Q: We start from the target, an anti-sigma factor antagonist from an Actinomycetes bacterium: MNVPGTEPLSLTATRTDERTHLVTVVGDVDLATAARLAEYLDQFEDRNVVVDLSSVWFLDSSGIQALLAAHRRIERRGGVLTIRGATPIVQKVLRVTGLDQVLSLEGHD

The starting binder is a nanobody: QVQLQESGGGLVQAGGSLRLSCAVSGITFSRYVLYWYRQAPGKQRELVAIITDDGETNYADSAKGRFTISRDNTKNTVYLQMDNLKPEDTAVYYCNALYFLRAYWGQGTQVTVSS

In silico complex, binder last:
């Protein structure tokens, strides 16, 4: 039974082609939620993964480390992790941390 | 050596105000994104506010309209102005500084809001 009210993080995945999943992230990726995102992305380690951050307003160091860890696992298995739809403040965090130079970013950096 | 030192916490009645400060040394402060977090007893630490290196801000829903994050790069200090405080704002407040893959935490300052 789901707890009513706020869900601090909602994660869904849709297969978009034979080797690619789109993971839609709704909510904030921070100390409280980053482990859930990391665990969720683990199921796609041999695939290309597009992470849609268009509904994410907070990204902190825990979220950054979760994305980087997922990137490294996926890359080791021949896949690509791509970020889609980051908001302006999230884009700034990605730039300040250097992840914009490590990850593939759709639409620009 | 990097140090982040929060101050300005204390006991305040509901409806009151506090201004938290976090003085930072040992880094090039202007490059860093600054965050305020809080941790209430028995709960996970949660984000309250962010201010980017160029001054863009965002707030958790619980803080919007009541809290204001700001920074003074000449004093290497980030602030959290907290107005209209409520008992549920009672927590230890931490500042955090992030640049590249380096993140630094302060030791926290207690805020207690009595009803």
């Amino acid at each position: 039974m789901n707890v009513p009210g706020t869900e601090p993080l909602s994660l869904t995945a849709t297969r978009t082609d034979e080797r690619t999943h789109l993971v839609t992230v709704v909510g904030d990726v921070d100390l409280a939620t980053a482990a859930r995102l990391a665990e969720y992305l683990d199921q796609f380690e041999d695939r290309n993964v597009v992470v849609d951050l268009s509904s994410v307003w907070f990204l902190d160091s825990s979220g950054i480390q979760a994305l980087l860890a997922a990137h490294r696992r996926i890359e080791r298995r021949g896949g690509v992790l791509t970020i889609r739809g980051a908001t302006p403040i999230v884009q700034k965090v990605l730039r300040v941390t250097g992840l914009d130079q490590v990850l593939s970013l759709e639409g620009h950096d | 050596q990097v140090q982040l030192q929060e101050s300005g916490g204390g006991l305040v009645q509901a409806g009151g105000s506090l201004r938290l400060s976090c003085a930072v040394s040992g880094i090039t402060f202007s490059r860093y994104v600054l965050y305020w977090y809080r941790q209430a007893p028995g709960k996970q630490r949660e984000l309250v506010a962010i201010i980017t290196d160029d001054g863009e801000t965002n707030y958790a829903d619980s803080a919007k309209g009541r809290f204001t994050i700001s920074r003074d790069n000449t004093k290497n200090t980030v602030y959290l102005q907290m107005d209209n405080l409520k008992p549920e704002d009672t927590a230890v407040y931490y500042c955090n500084a992030l640049y590249f893959l380096r993140a630094y935490w302060g030791q926290g300052t207690q805020v207690t809001v009595s009803s």

Where do they meet?

A: The target's site combines loop residues D30 to A32 and W57 to D60 with helical residues, including S61, L68, I89, K92, V93, V96 and T97. Numbering runs sequentially along each chain, not by an antibody scheme. All structures and outcomes here are computed predictions of the interface, not measurements.

Q: Does the nanobody's Y35K variant lose predicted affinity?

A: Yes, a great deal. Y35, in CDR1, hydrogen-bonds to the backbone of target L59 and packs against L59 and D60. With lysine, no reliable complex emerges. A positive charge near D60 apparently cannot replace the ring and its hydroxyl.

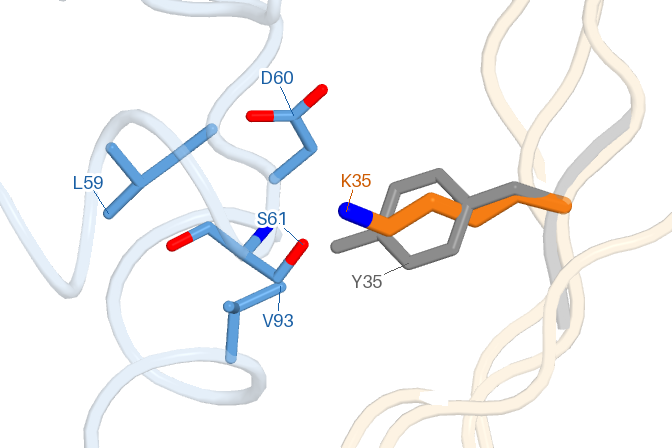
Y35K overlaid on the earlier pose near target L59, D60 and V93, with the old side chain gray, the new one orange and target residues blue. These views use one predicted model apiece and draw its polar contacts as dashes; the text goes by what most predictions agree on, which may be fewer bonds.

Q: Could I50H/Y99E cost the binder some of its grip?

A: Yes, the predicted grip loosens sharply, leaving the pose uncertain. I50, in CDR2, lies against target F58 and I89, and Y99, in CDR3, against target V96. Both substitutions bring polar groups to greasy surfaces, and either could be responsible.

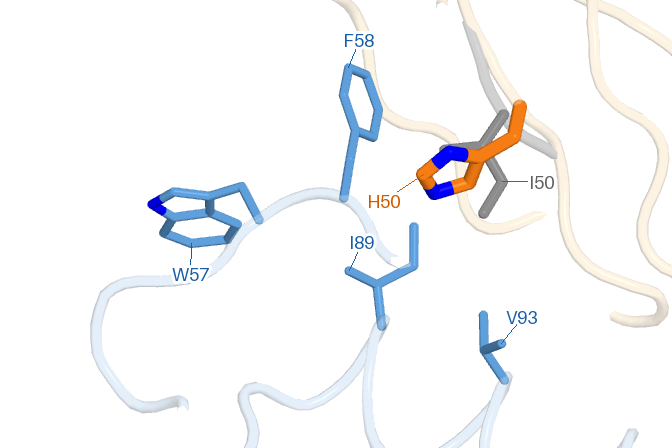
I50H overlaid on the earlier pose near target F58 and I89.

Q: Assume I50W/D53F were introduced. Is binding predicted to drop?

A: Yes, steeply, with no dependable pose. Tryptophan may be too large for I50's place against target F58 and I89. However, D53, which only grazes target K92 and V96, also becomes bulky and loses its charge, so the cause is unresolved.

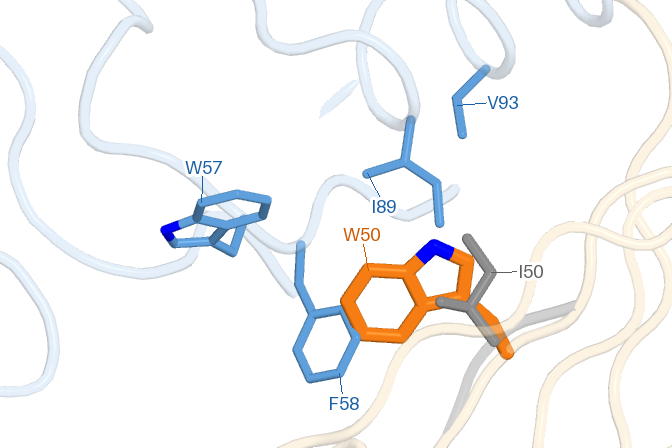
I50W overlaid on the earlier pose near target F58 and I89.

Q: Does L98H tend to improve or spoil binding?

A: It spoils predicted binding badly. L98, in CDR3, rests on target S61 and T97, whereas the histidine variant cannot be placed with confidence. A flat, polar ring probably fits this spot less well than leucine.

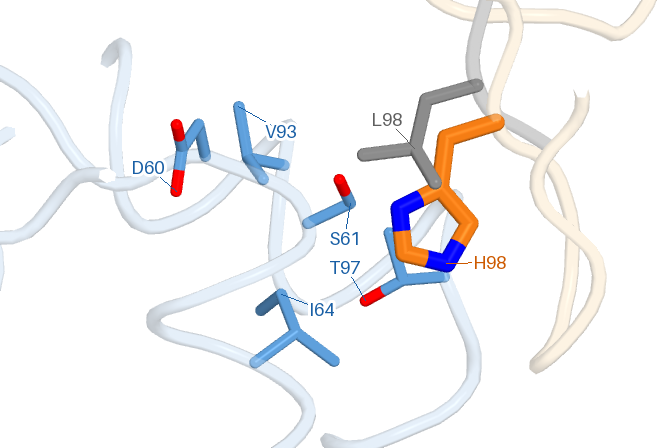
L98H beside target D60, S61 and T97.

Q: Does I50R compromise binding relative to the best design so far?

A: Yes, severely in the prediction, and the pose is unreliable. Here position 50 changes alone, which suggests that the hydrophobic patch at target F58 and I89 rejects a long, charged side chain.

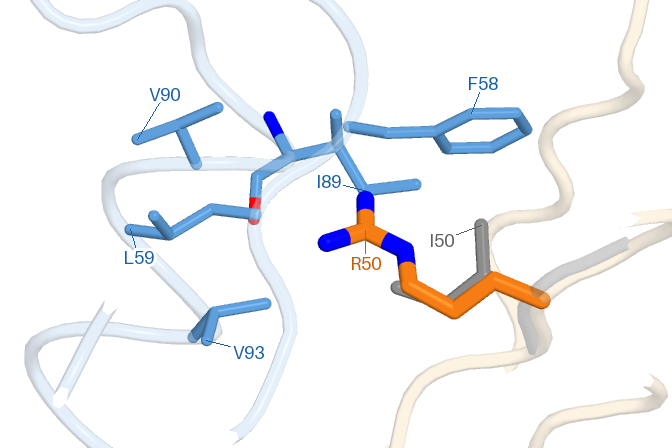
I50R overlaid on the earlier pose near target F58 and I89.

Q: Is L101T predicted to be an improvement?

A: No, it is roughly equal, so the starting design stays. L101, in CDR3, packs against target L68, while threonine just brushes Q65, L68 and T97. That leucine contact seems to contribute little.

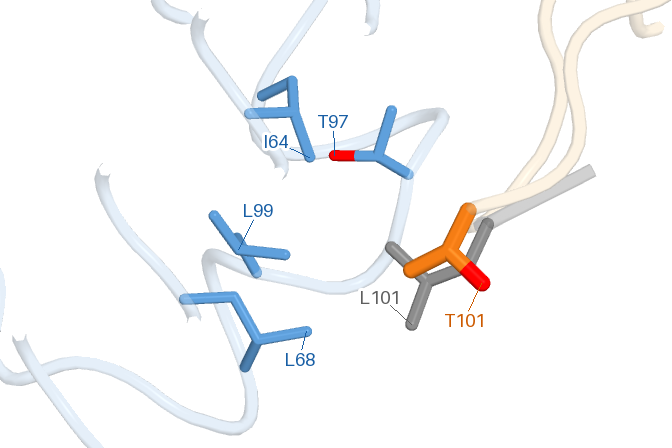
L101T beside target L68 and T97.

Q: Does the Y99G variant lose affinity?

A: No, it gains predicted affinity and becomes the best design so far. Tyrosine lies against target V96, while glycine hardly touches V96 and T97. Elsewhere, binder E56 gains a salt bridge to target K92. Glycine's small size and flexible backbone may let the nanobody settle more favorably.

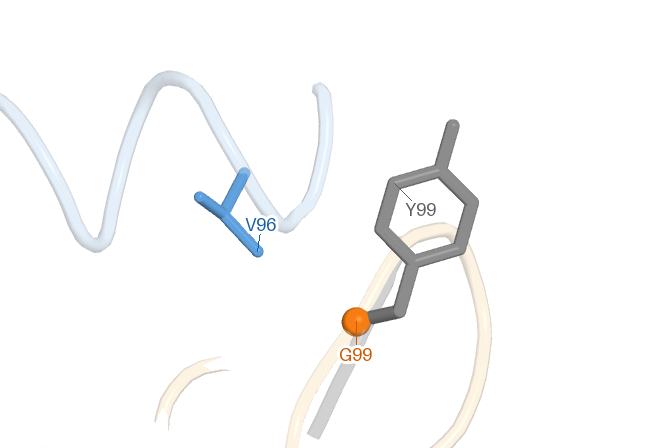
Y99G beside target V96.

Q: With G99 in place, could E56D cost some grip?

A: No, the predicted grip tightens, and D56 is carried forward. This CDR2 residue gives up packing against target I89 but keeps the salt bridge to K92. The shorter aspartate may hold that charge pair while keeping its carboxylate away from hydrophobic I89.

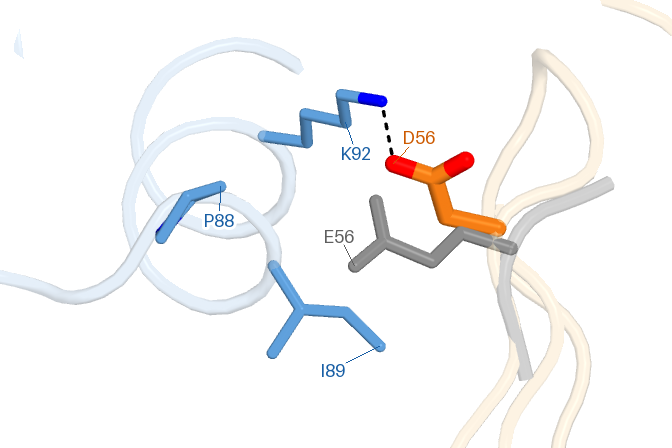
E56D beside target I89 and K92.

Q: Assume D54N/L98I were added. Is binding predicted to drop?

A: Yes, heavily, and no trustworthy pose remains. Neutral asparagine cannot make D54's salt bridge to target K92. Isoleucine branches closer to the backbone than L98, which now contacts target D60, S61 and T97. This round cannot separate the effects.

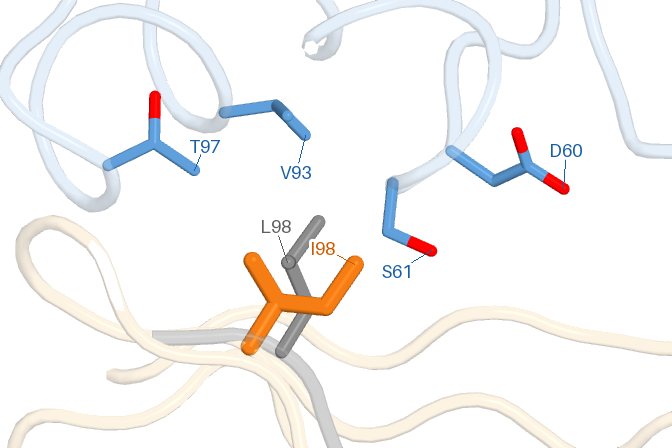
L98I beside target D60, S61 and T97.

Q: Does Y35W/F100H improve or spoil binding?

A: It is predicted to spoil it greatly, with no clear placement. Tryptophan lacks the hydroxyl that Y35 offers the backbone of target L59. F100, in CDR3, makes a backbone hydrogen bond with target V96 and packs against target G98. Either substitution could be the cause, although lysine also fares badly at position 35.

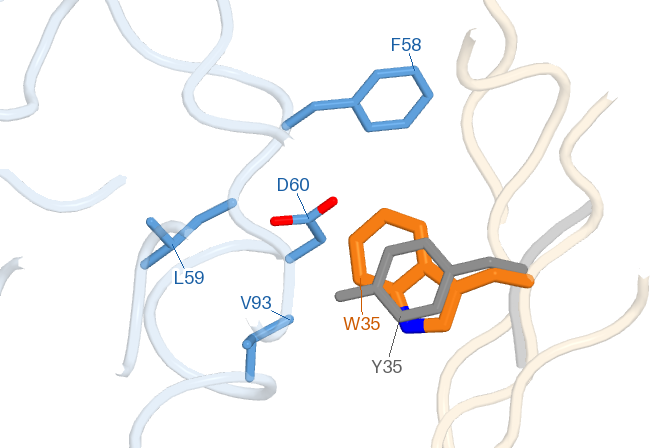
Y35W beside target L59 and D60.

Q: Does N58I compromise binding?

A: Yes, predicted binding falls far, and the pose is doubtful. N58, in CDR2, hydrogen-bonds to the backbone of target W57 and leans on F58. Isoleucine's side chain cannot make that bond, a likely reason for the loss.

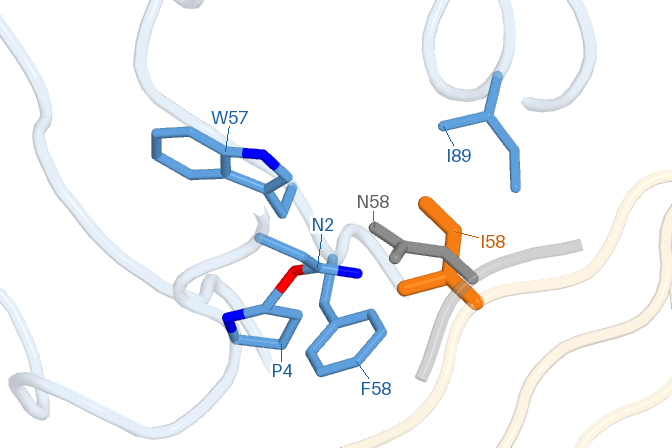
N58I beside target W57 and F58.

Q: Is Y59W/G99L predicted to beat the best design so far?

A: No, it is a step backward. Binder position 59, in CDR2, only skims target F58 with either ring. The new leucine packs against target V96 and binder L101 against L68, but binder L98 loses target D60 and F100 loses target G98. Restoring bulk at 99 may shift CDR3, though Y59W could also contribute.

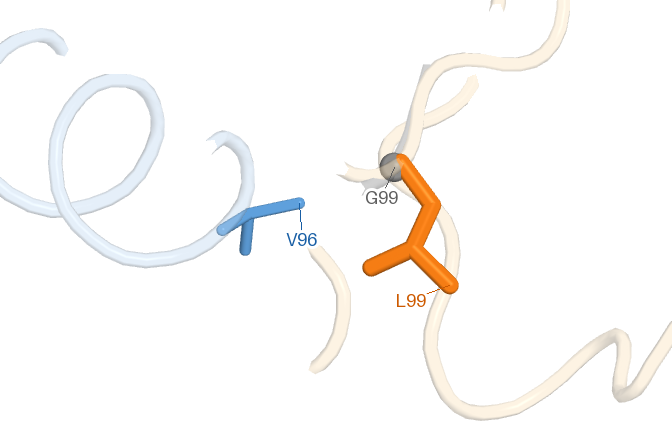
G99L beside target V96.

Q: Does the N58T variant lose affinity?

A: Yes, predicted affinity is lost, though less drastically than with isoleucine. Threonine still contacts target F58, and binder A60 joins it there, but the hydrogen bond to target W57 disappears. Threonine is polar, yet perhaps too short to reach.

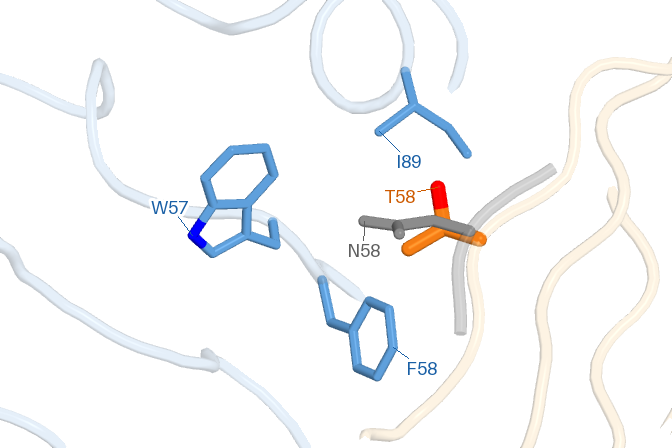
N58T beside target W57 and F58.

Q: Could G99V cost some grip?

A: Yes, the predicted grip loosens greatly. Glycine's faint touch on target V96 and T97 gives way to no stable contact. Binder L101 gains a backbone hydrogen bond to target Q65, but F100 loses its bond with V96, Y35 its packing on L59, and L98 its contact with D60. Branching beside the backbone probably distorts the loop.

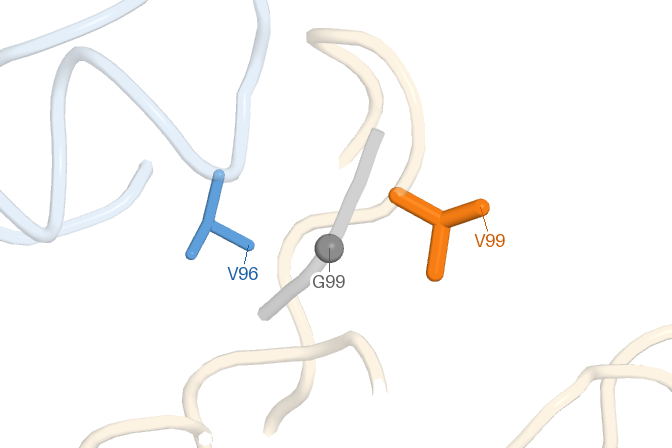
G99V beside target V96.

Q: Assume L98Q were introduced. Is binding predicted to drop?

A: Yes, by a wide margin. Glutamine keeps target S61 and T97 and trades D60 for I64, so the contacts alone explain little. Burying a polar amide where leucine fits may be the cost.

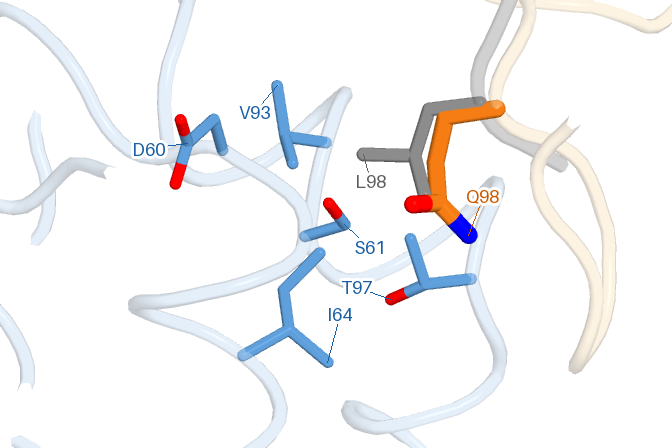
L98Q beside target D60, S61, I64 and T97.

Q: Does T57V improve or spoil binding?

A: It seems to do neither in the prediction, and is not kept. Threonine and valine are similarly shaped, and both make only glancing contact with target I89 from CDR2, so the hydroxyl appears dispensable.

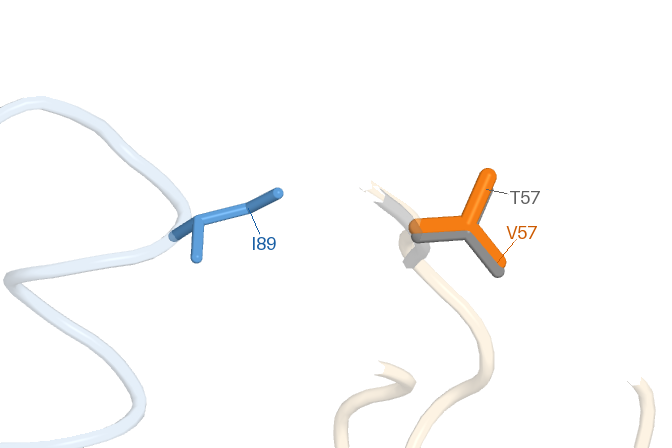
T57V beside target I89.

Q: Does T52F compromise binding?

A: Yes, the predicted loss is large, and the complex becomes uncertain. T52, in CDR2, nestles against target I89 and K92, where a phenyl ring probably lacks room.

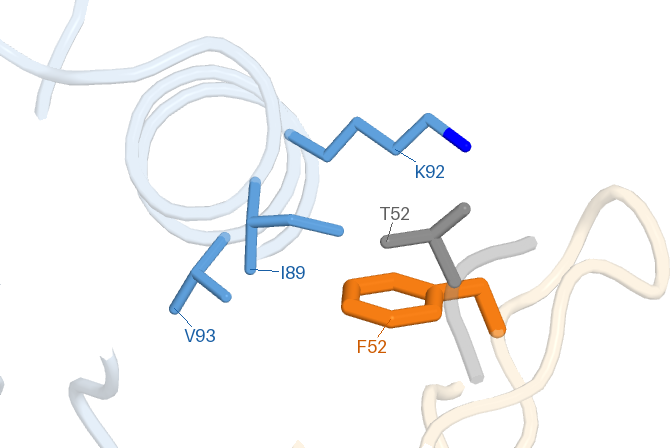
T52F beside target I89 and K92.

Q: Is N58L predicted to be an improvement?

A: No, it is a long step backward. Leucine packs against target W57, F58 and I89 but forfeits the hydrogen bond to W57. Binder L101 gains a backbone bond with target T97, while Y35, T52 and L98 lose packing on target L59, I89 and D60, respectively. As with isoleucine and threonine, the missing amide offers the simplest explanation.

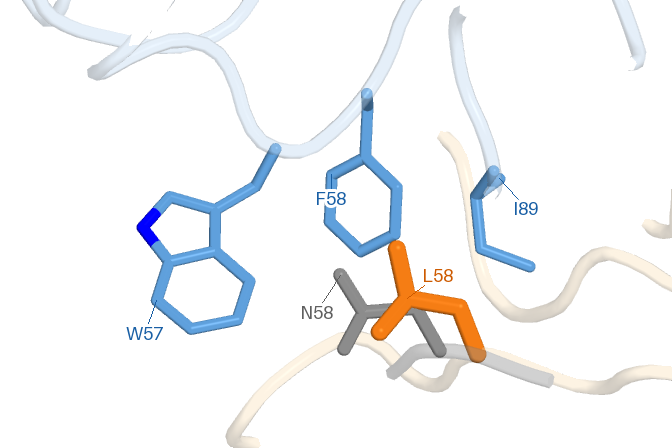
N58L beside target W57, F58 and I89.

Q: Does the Y59V/F100G variant lose affinity?

A: No, it gains predicted affinity, and both substitutions are kept. Valine, like tyrosine, scarcely touches target F58. G100 retains the backbone hydrogen bond with target V96, which needs no side chain, but no longer packs on target G98. Binder L98 also loses target D60. These contacts do not explain the gain, and neither substitution can be credited alone.

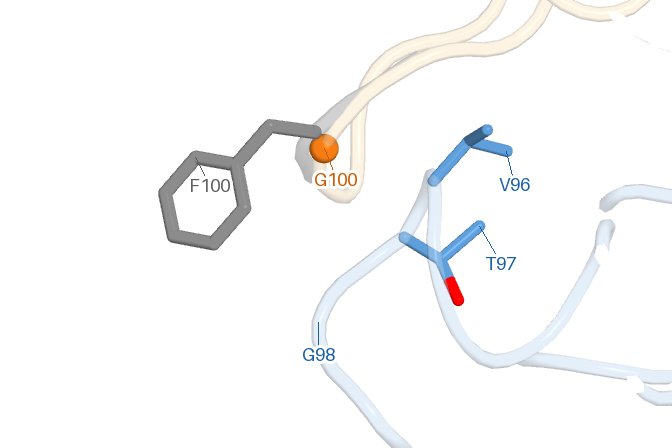
F100G beside target V96, T97 and G98.

Q: Which design comes out best overall?

A: The one carrying E56D/Y59V/Y99G/F100G, which has a confidently modelled interface and is predicted to bind far better than the start: QVQLQESGGGLVQAGGSLRLSCAVSGITFSRYVLYWYRQAPGKQRELVAIITDDGDTNVADSAKGRFTISRDNTKNTVYLQMDNLKPEDTAVYYCNALGGLRAYWGQGTQVTVSS

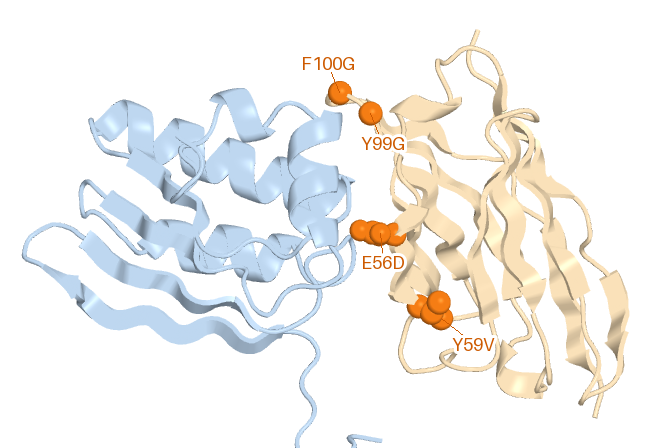
The final complex, with the target pale blue, the binder pale orange and side chains that differ from the start as orange spheres.

Q: What does this target want from a binder?

A: The predictions favor tyrosine at binder position 35 and asparagine at 58, hydrogen-bonding to the backbone of target L59 and W57. They favor closely fitting side chains nearby: I50 against target F58 and I89, T52 against I89 and K92, and L98 against S61 and T97. Binder D54 and D56 pair with target K92, and D53 with R95, though only position 56 is tested alone. Framework residues Y37, Q44, R45 and L47 also contact the target's loops but remain untested.

In CDR3, the predictions favor glycine at 99 and accept it at 100, where the backbone bonds to target V96. Positions 57 and 101 tolerate the modest changes tried. What they disfavor is lysine at 35, arginine at 50, a large ring at 52, polar residues at 98, valine at 99, and trading N58's hydrogen bond for more hydrophobic contact.